# Fitting a nanobody to an acidic patch on a Rieske protein

How does a binder grip a surface where aspartates and glutamates surround an exposed tryptophan? Carboxylates are costly to take out of water unless they gain polar partners, while an indole ring is suited to close, largely nonpolar company. This mixed site lies mostly in loops of the target, a bacterial Rieske domain-containing protein, and the binder is a nanobody (VHH).

All structures and effects on binding described here are computed predictions, not measurements.

Target sequence: MADTATGQWHAVMDVDDLWEGELESVDVEGTSVLLINLGGNQVMAYRNRCPHQDWPLQDGDLDGTTLTCAQHLWEFDVTSGRGVNPANCALVGYECKVDEDGTVQVRV

Starting nanobody: QVQLAESGGGLVQAGGSLRLSCAASGRGGLSDRQGWFRQAPGKERDFVAGINDNGKRKYYADSVKGRFTITRDNYKNTLYLQMDSLKPEDTAVYYCKGPAYDDLDDLPISVWGQGTLVTVSS

The two are predicted to dock like this:
């Protein structure tokens, strides 16, 4: 297994450029990651693919904490990643933080 | 690299209006994500409004919804903030900000303007 110590956290953007209510994607180690700022520097990171048929979630709609995928209108609670409609699904979550410099960091 | 320059600030009475401009110059012009921020005396810098590349998606802080309107003119590389029904609480230095095109580095960078002061008197 290759040494992963140097690449575990990835700086992806300034948190001030990730606006509250926005759906943004970034590429981390070849993985497309959906980022959502819920306000107060509370940033969530998810795989940017709907679990239904892999449609990019960034093309969807965020209303409060409910993310609706654009293709088949599946809904997810972005605070937990759990499906809302249908309820028996979930988003794939990634570790995410905002450091003291205001940089969004993601680990996939 | 792009440079951002804000203008249009000034002194206005409560209930009044101002229109801020942010001119982008240099390579690339306005980025595909441009925002307005403000910093009141003694406070942290706060998000005010953001707009995507074609202007169809606009985002506003709750404190300014219904009163402020963000727009962009991609021919002039200029971002605007129309501020109506101004309140003393809107007093702040207003900044234009967004990701930058420069040197084609994949690392995240961002560019701020120097700010324009808005003072709303009661």

Residues are numbered sequentially along each chain, not by an antibody scheme. Each round mutates the current lead, the best design so far, and is judged against it.

## Round 1

Q: What does K97A, in the binder's CDR3, do to predicted binding?

A: The mutation is computed to be unfavorable. Lys97 forms salt bridges with target Asp14 and Asp17 and rests against Asp16. The variant cannot be placed reliably, but alanine has neither charge nor reach, so it probably leaves these acids short of a partner. The starting design remains the current lead.

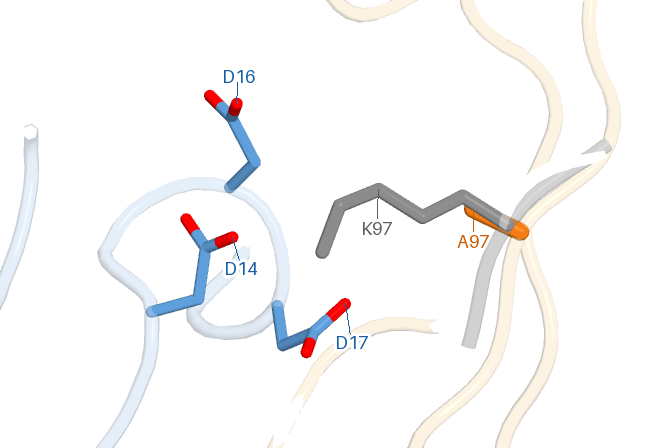
K97A is shown with target Asp14, Asp16 and Asp17, with the old side chain gray, the new one orange and target residues blue, as in every close-up. Dashes in these pictures mark polar contacts in a single prediction; only those that persist from model to model count as bonds in the text.

## Round 2

Q: How do G35D in CDR1, Y59K in CDR2 and S110R in CDR3 fare together?

A: The calculation strongly disfavors them. In the current lead, Gly35 grazes target Trp19, Tyr59 lies against Trp19, Gly21 and Glu22, and Ser110 touches Asp14 and hydrogen-bonds to Asp17. New charges beside the indole may be costly, but with three mutations and no dependable pose, the cause stays open.

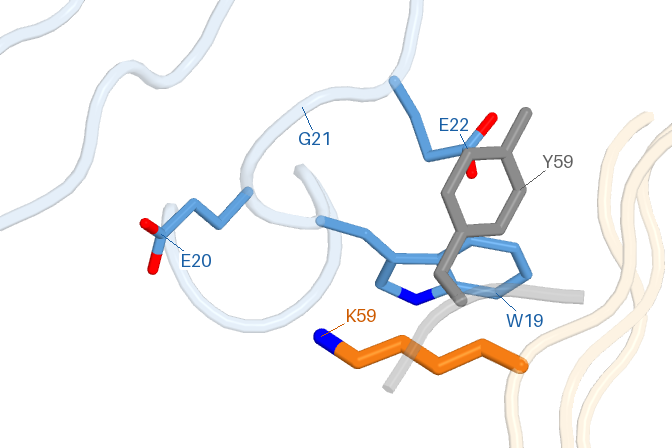
Y59K appears beside target Trp19, Glu20, Gly21 and Glu22.

## Round 3

Q: What follows from P108E in CDR3?

A: It is disfavored by the calculation. Pro108 sits against target Ala11, Val12 and Met13, a nonpolar stretch that suits its ring. Glutamate's contacts are uncertain, but it plausibly matches that stretch poorly and brings negative charge to an already acidic site.

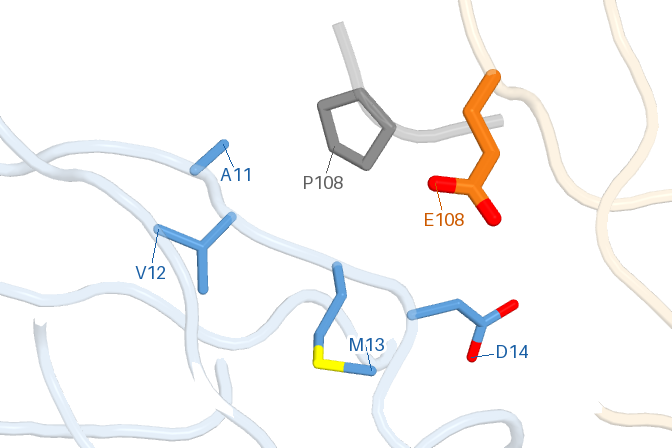
P108E is drawn with target Ala11, Val12, Met13 and Asp14.

## Round 4

Q: How does P108G, at the same position, compare with the current lead?

A: This mutation is also computed to be unfavorable, and its pose is unresolved. Glycine is uncharged, so repulsion cannot explain both results. A likelier common cause is loss of the proline ring, which contacts target Ala11 through Met13 and restrains the binder's backbone.

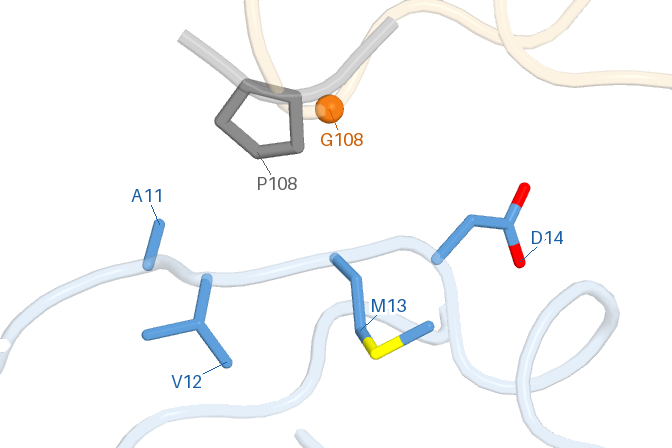
P108G is shown near target Ala11 through Asp14.

## Round 5

Q: What happens when CDR1 receives R33Y, Q34M and G35R?

A: The set is computed to be highly unfavorable. Arg33 forms salt bridges with target Glu22 and Glu24, hydrogen-bonds to the Asp17 backbone, and leans on Trp19 and Glu24. Binder Gln34 and Gly35 only brush Trp19. No trustworthy complex emerges, and either losing the Arg33 network or crowding position 35 could be responsible.

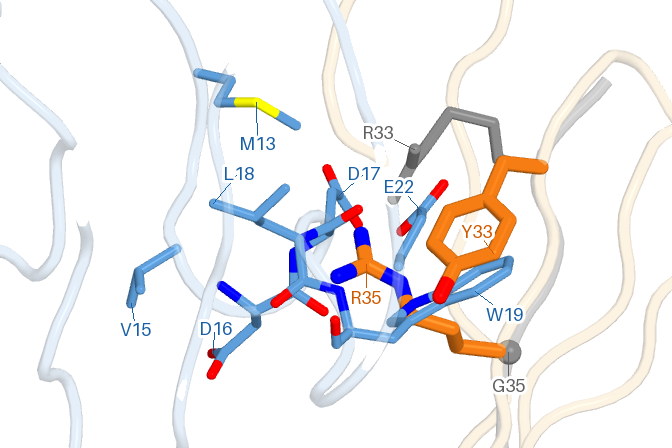
R33Y and G35R appear with target residues including Asp16, Asp17, Trp19 and Glu22.

## Round 6

Q: G50A adds a methyl group in CDR2. What is the result?

A: The calculation strongly disfavors it. Gly50 makes only glancing contact with target Trp19, and the variant has no reliable pose, so contacts alone do not explain so large an effect. Glycine may leave room for the indole, or allow a backbone shape that alanine resists.

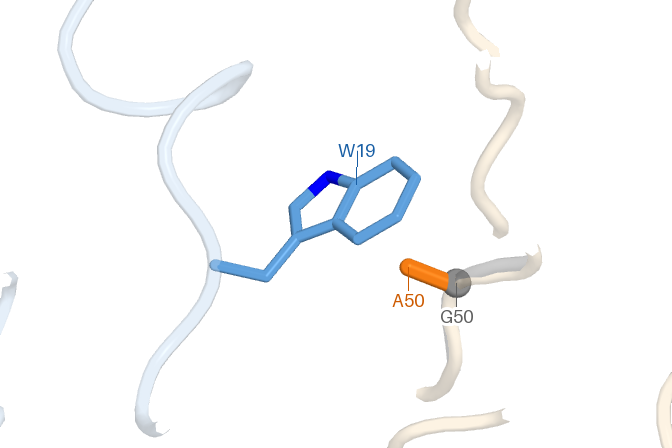
G50A is drawn beside target Trp19.

## Round 7

Q: What is the joint effect of R33K in CDR1 with G50K and Y59F in CDR2?

A: The combination is computed to be unfavorable, and its placement is uncertain. Lys33 keeps the charge that pairs with target Glu22 and Glu24 but lacks arginine's broad hydrogen-bonding group. Lys50 adds bulk where glycine skims target Trp19, while Phe59 retains an aromatic ring. Their separate effects cannot be untangled.

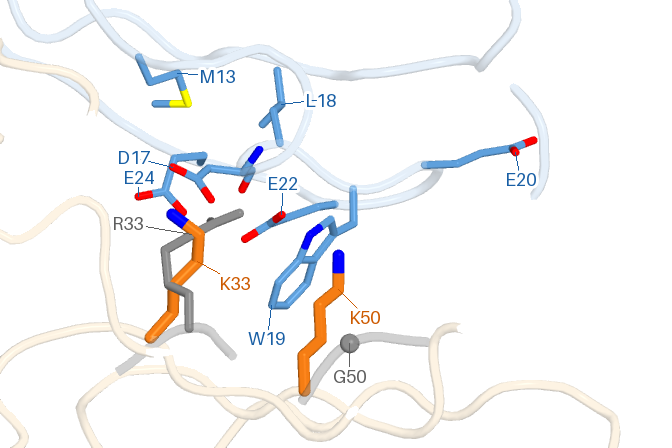
R33K and G50K are shown with target residues including Asp17, Trp19, Glu22 and Glu24.

## Round 8

Q: How does the design respond to G35M in CDR1?

A: Methionine here is strongly disfavored by the calculation. It often sits well against aromatic rings, yet Gly35 already reaches the edge of target Trp19 without a side chain. Lack of room is a reasonable inference, though the new contacts cannot be established.

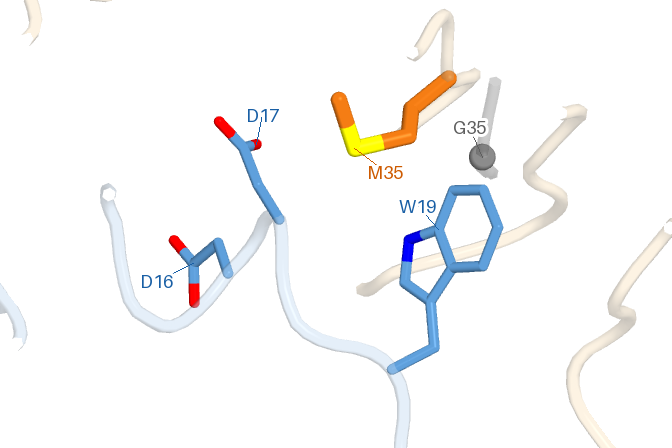
G35M appears with target Asp16, Asp17 and Trp19.

## Round 9

Q: What does K97Y do in CDR3?

A: It is computed to be unfavorable. Tyrosine offers bulk and a hydroxyl but cannot reproduce the salt bridges from Lys97 to target Asp14 and Asp17. Although the variant's pose is doubtful, this result and K97A both suggest that the current lead relies on a positive charge near those acids.

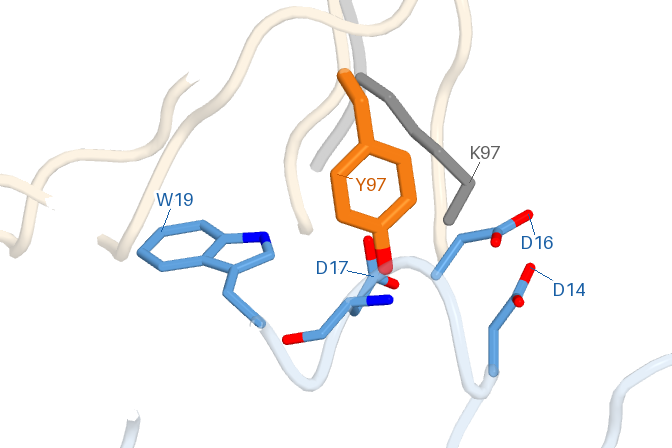
K97Y is drawn with target Asp14, Asp16, Asp17 and Trp19.

## Round 10

Q: Where does R33G in CDR1, combined with P99V and I109L in CDR3, leave the design?

A: The calculation heavily disfavors this variant and settles on no clear pose. In the current lead, Pro99 touches target Asp17, and Ile109 has no consistent target contact. Removing Arg33, with its salt bridges to target Glu22 and Glu24, is a natural suspect, but that mutation is not tested alone.

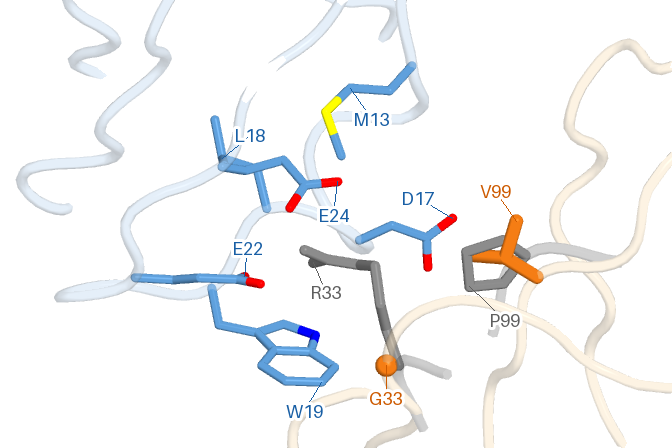
R33G and P99V appear with target residues including Asp17, Trp19, Glu22 and Glu24.

## Round 11

Q: G35Q puts a neutral, polar side chain in CDR1. How does it fare?

A: It is computed to be very unfavorable. Glutamine could in principle hydrogen-bond to nearby acids, but no credible arrangement is found. Since it resembles methionine in length, size near target Trp19 seems to matter more than polarity.

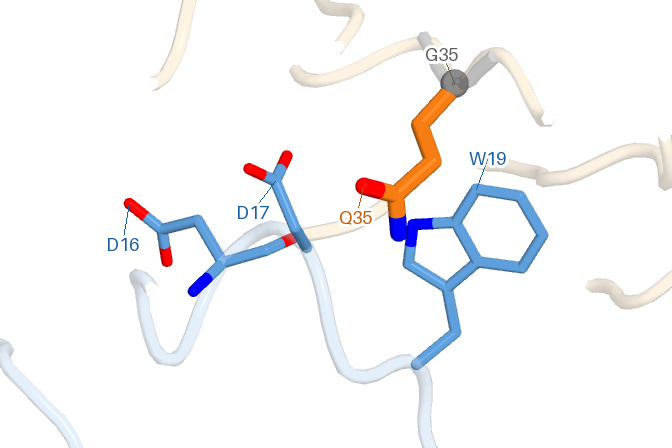
G35Q is shown beside target Asp16, Asp17 and Trp19.

## Round 12

Q: What about G35V, with its short, branched side chain?

A: Valine too is strongly disfavored by the calculation, with its contacts undetermined. Three different single replacements now agree, suggesting that the light touch of Gly35 on target Trp19 reflects a tight space or a backbone that needs glycine. The starting design is still the current lead.

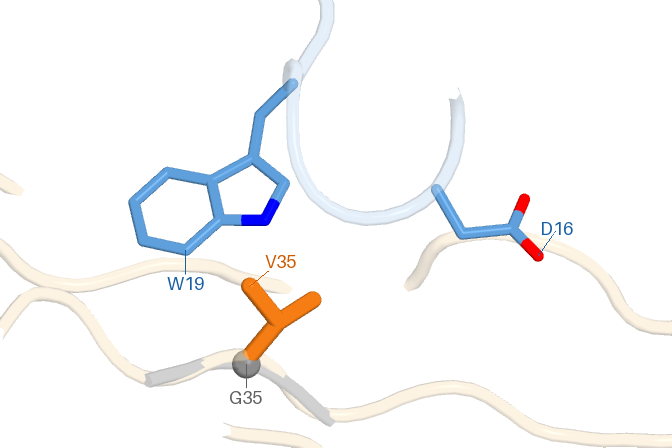
G35V is drawn with target Asp16 and Trp19.

## Round 13

Q: What is the effect of P99K in CDR3?

A: The mutation is computed to be highly favorable, and this variant becomes the current lead. Pro99 merely rests against target Asp17, whereas Lys99 keeps that contact and adds a salt bridge. Giving this carboxylate another positive partner probably drives the gain.

The modelled interface also shifts. Binder Phe37 now meets target Trp19, Phe47 meets Glu20, and Ile51 makes a backbone hydrogen bond to Trp19. Meanwhile, binder Lys97 loses its salt bridge to Asp14, Pro108 leaves Ala11, and Arg33 stops pressing against Glu24 while keeping their salt bridge.

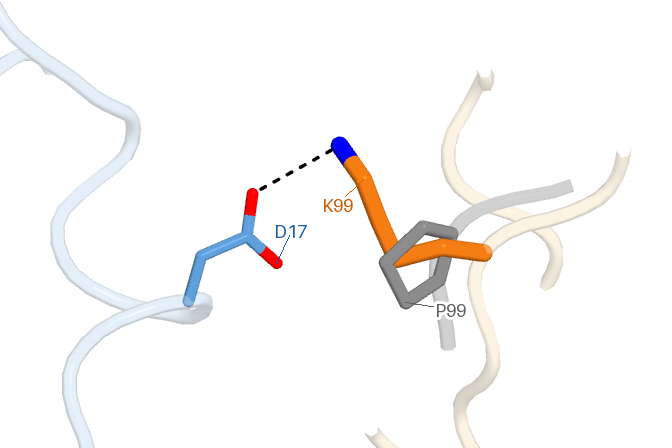
P99K is shown beside target Asp17.

## Round 14

Q: With Lys99 in place, what comes of R33K, Y59Q and K97W, one in each CDR?

A: The trio is strongly disfavored by the calculation and is dropped. It replaces the arginine that bridges target Glu22 and Glu24, the ring lying over Trp19, and the lysine that bonds to Asp17 and the Asp16 backbone. Any of these losses could matter, and the variant's pose is too uncertain to distinguish them.

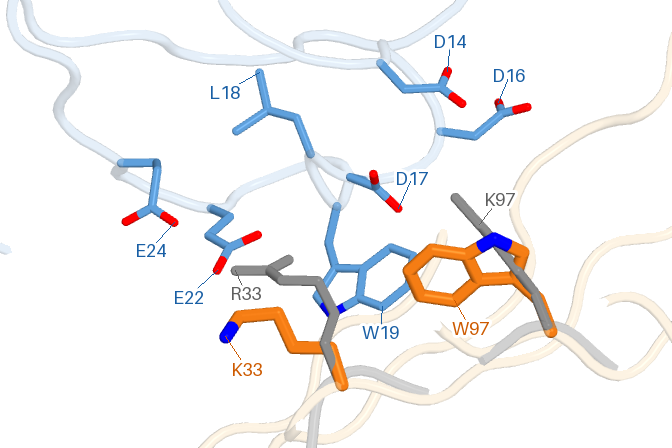
R33K and K97W appear with target residues including Asp16, Asp17, Trp19, Glu22 and Glu24.

## Round 15

Q: How does Y59T, alone in CDR2, affect the prediction?

A: It is computed to be highly unfavorable, so the current lead stands. Tyr59 spreads across target Trp19, Gly21 and Glu22. Threonine retains a hydroxyl but is much smaller, and the variant finds no convincing placement. The broad aromatic face is probably what this position contributes.

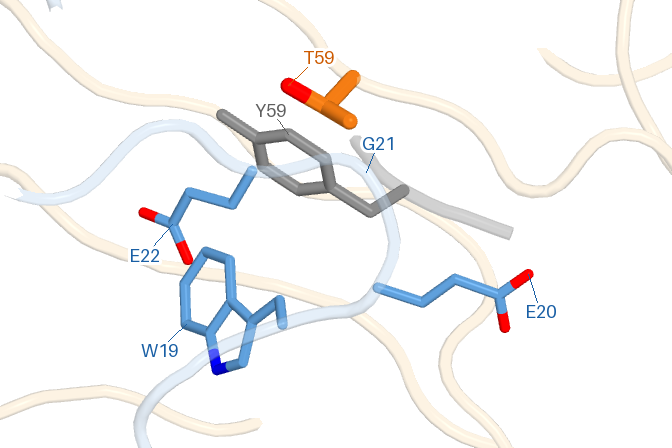
Y59T is drawn with target Trp19, Glu20, Gly21 and Glu22.

## Round 16

Q: What results from N52L and Y59F in CDR2 together with K97Y in CDR3?

A: The calculation favors this combination, which becomes the current lead. Asn52 hydrogen-bonds to target Glu22, whereas Leu52 only grazes it. Phe59 keeps the contacts with Trp19, Gly21 and Glu22, so the hydroxyl appears dispensable. Tyr97 stays against Asp16, gives up lysine's bond to that residue's backbone, and trades the Asp17 salt bridge for a hydrogen bond.

Elsewhere, binder Asp62 gains a backbone hydrogen bond to target Glu20, while Phe37 loses its packing against Trp19 and Ile51 its hydrogen bond there. K97Y alone is disfavored in round 9, and it may be tolerated now because Lys99 supplies the charge beside Asp17. No single mutation can be credited with the gain.

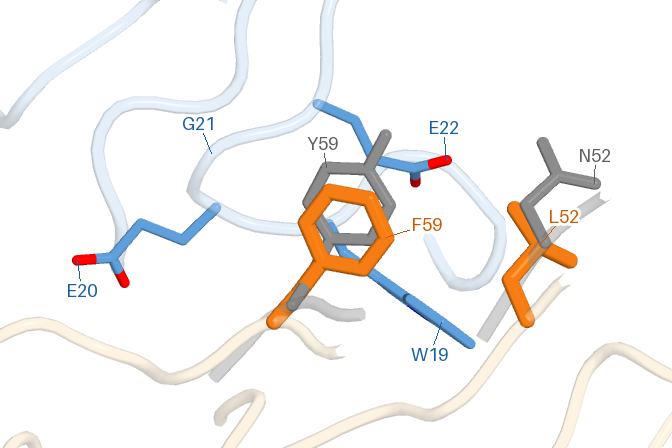
Y59F and N52L are shown with target Trp19, Glu20, Gly21 and Glu22.

## The resulting design

The best design overall comes from round 16 and carries N52L, Y59F, K97Y and P99K. The calculation strongly favors it over the start, although its interface is predicted with only moderate confidence.

Final nanobody: QVQLAESGGGLVQAGGSLRLSCAASGRGGLSDRQGWFRQAPGKERDFVAGILDNGKRKFYADSVKGRFTITRDNYKNTLYLQMDSLKPEDTAVYYCYGKAYDDLDDLPISVWGQGTLVTVSS

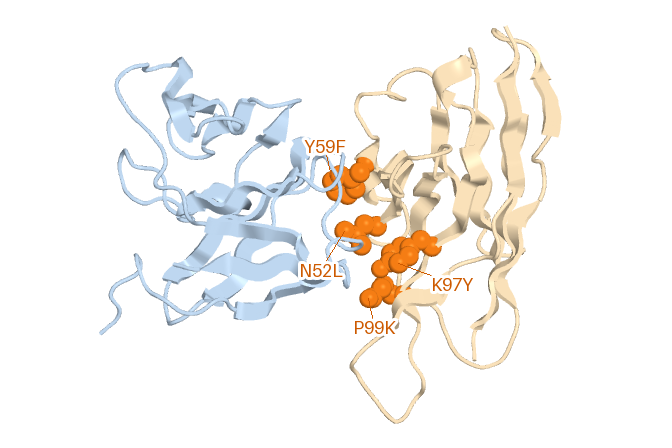
The whole final complex shows the target in pale blue and the binder in pale orange, with the side chains from N52L, Y59F, K97Y and P99K as orange spheres.

## What this target wants from a binder

The predictions favor precisely placed positive charge. Binder Arg33 pairs with target Glu22 and Glu24, and Lys99, the only gain traced to a single mutation, pairs with Asp17. Alongside Lys99, position 97 can hold lysine or, in the final combination, a hydrogen-bonding tyrosine. Binder Ser110 adds a hydrogen bond to target Asp14, and Asp62 a backbone bond to Glu20, despite their neighboring negative charges.

Around target Trp19, the predictions favor aromatic surfaces and open space: a ring at binder position 59, supported by framework Phe47, and glycines at 35 and 50. Framework Phe37 and Trp112 lie against target Asp16, though no framework position is varied.

The calculations argue against adding side chains at 35 or 50, removing the ring at 59, or leaving target Asp17 without a positive partner. Replacing Arg33 is also disfavored, though it is tested only in combinations. Proline is preferred to glutamate or glycine at 108 in the starting design, so it is the safer choice even though it is not among the final contacts.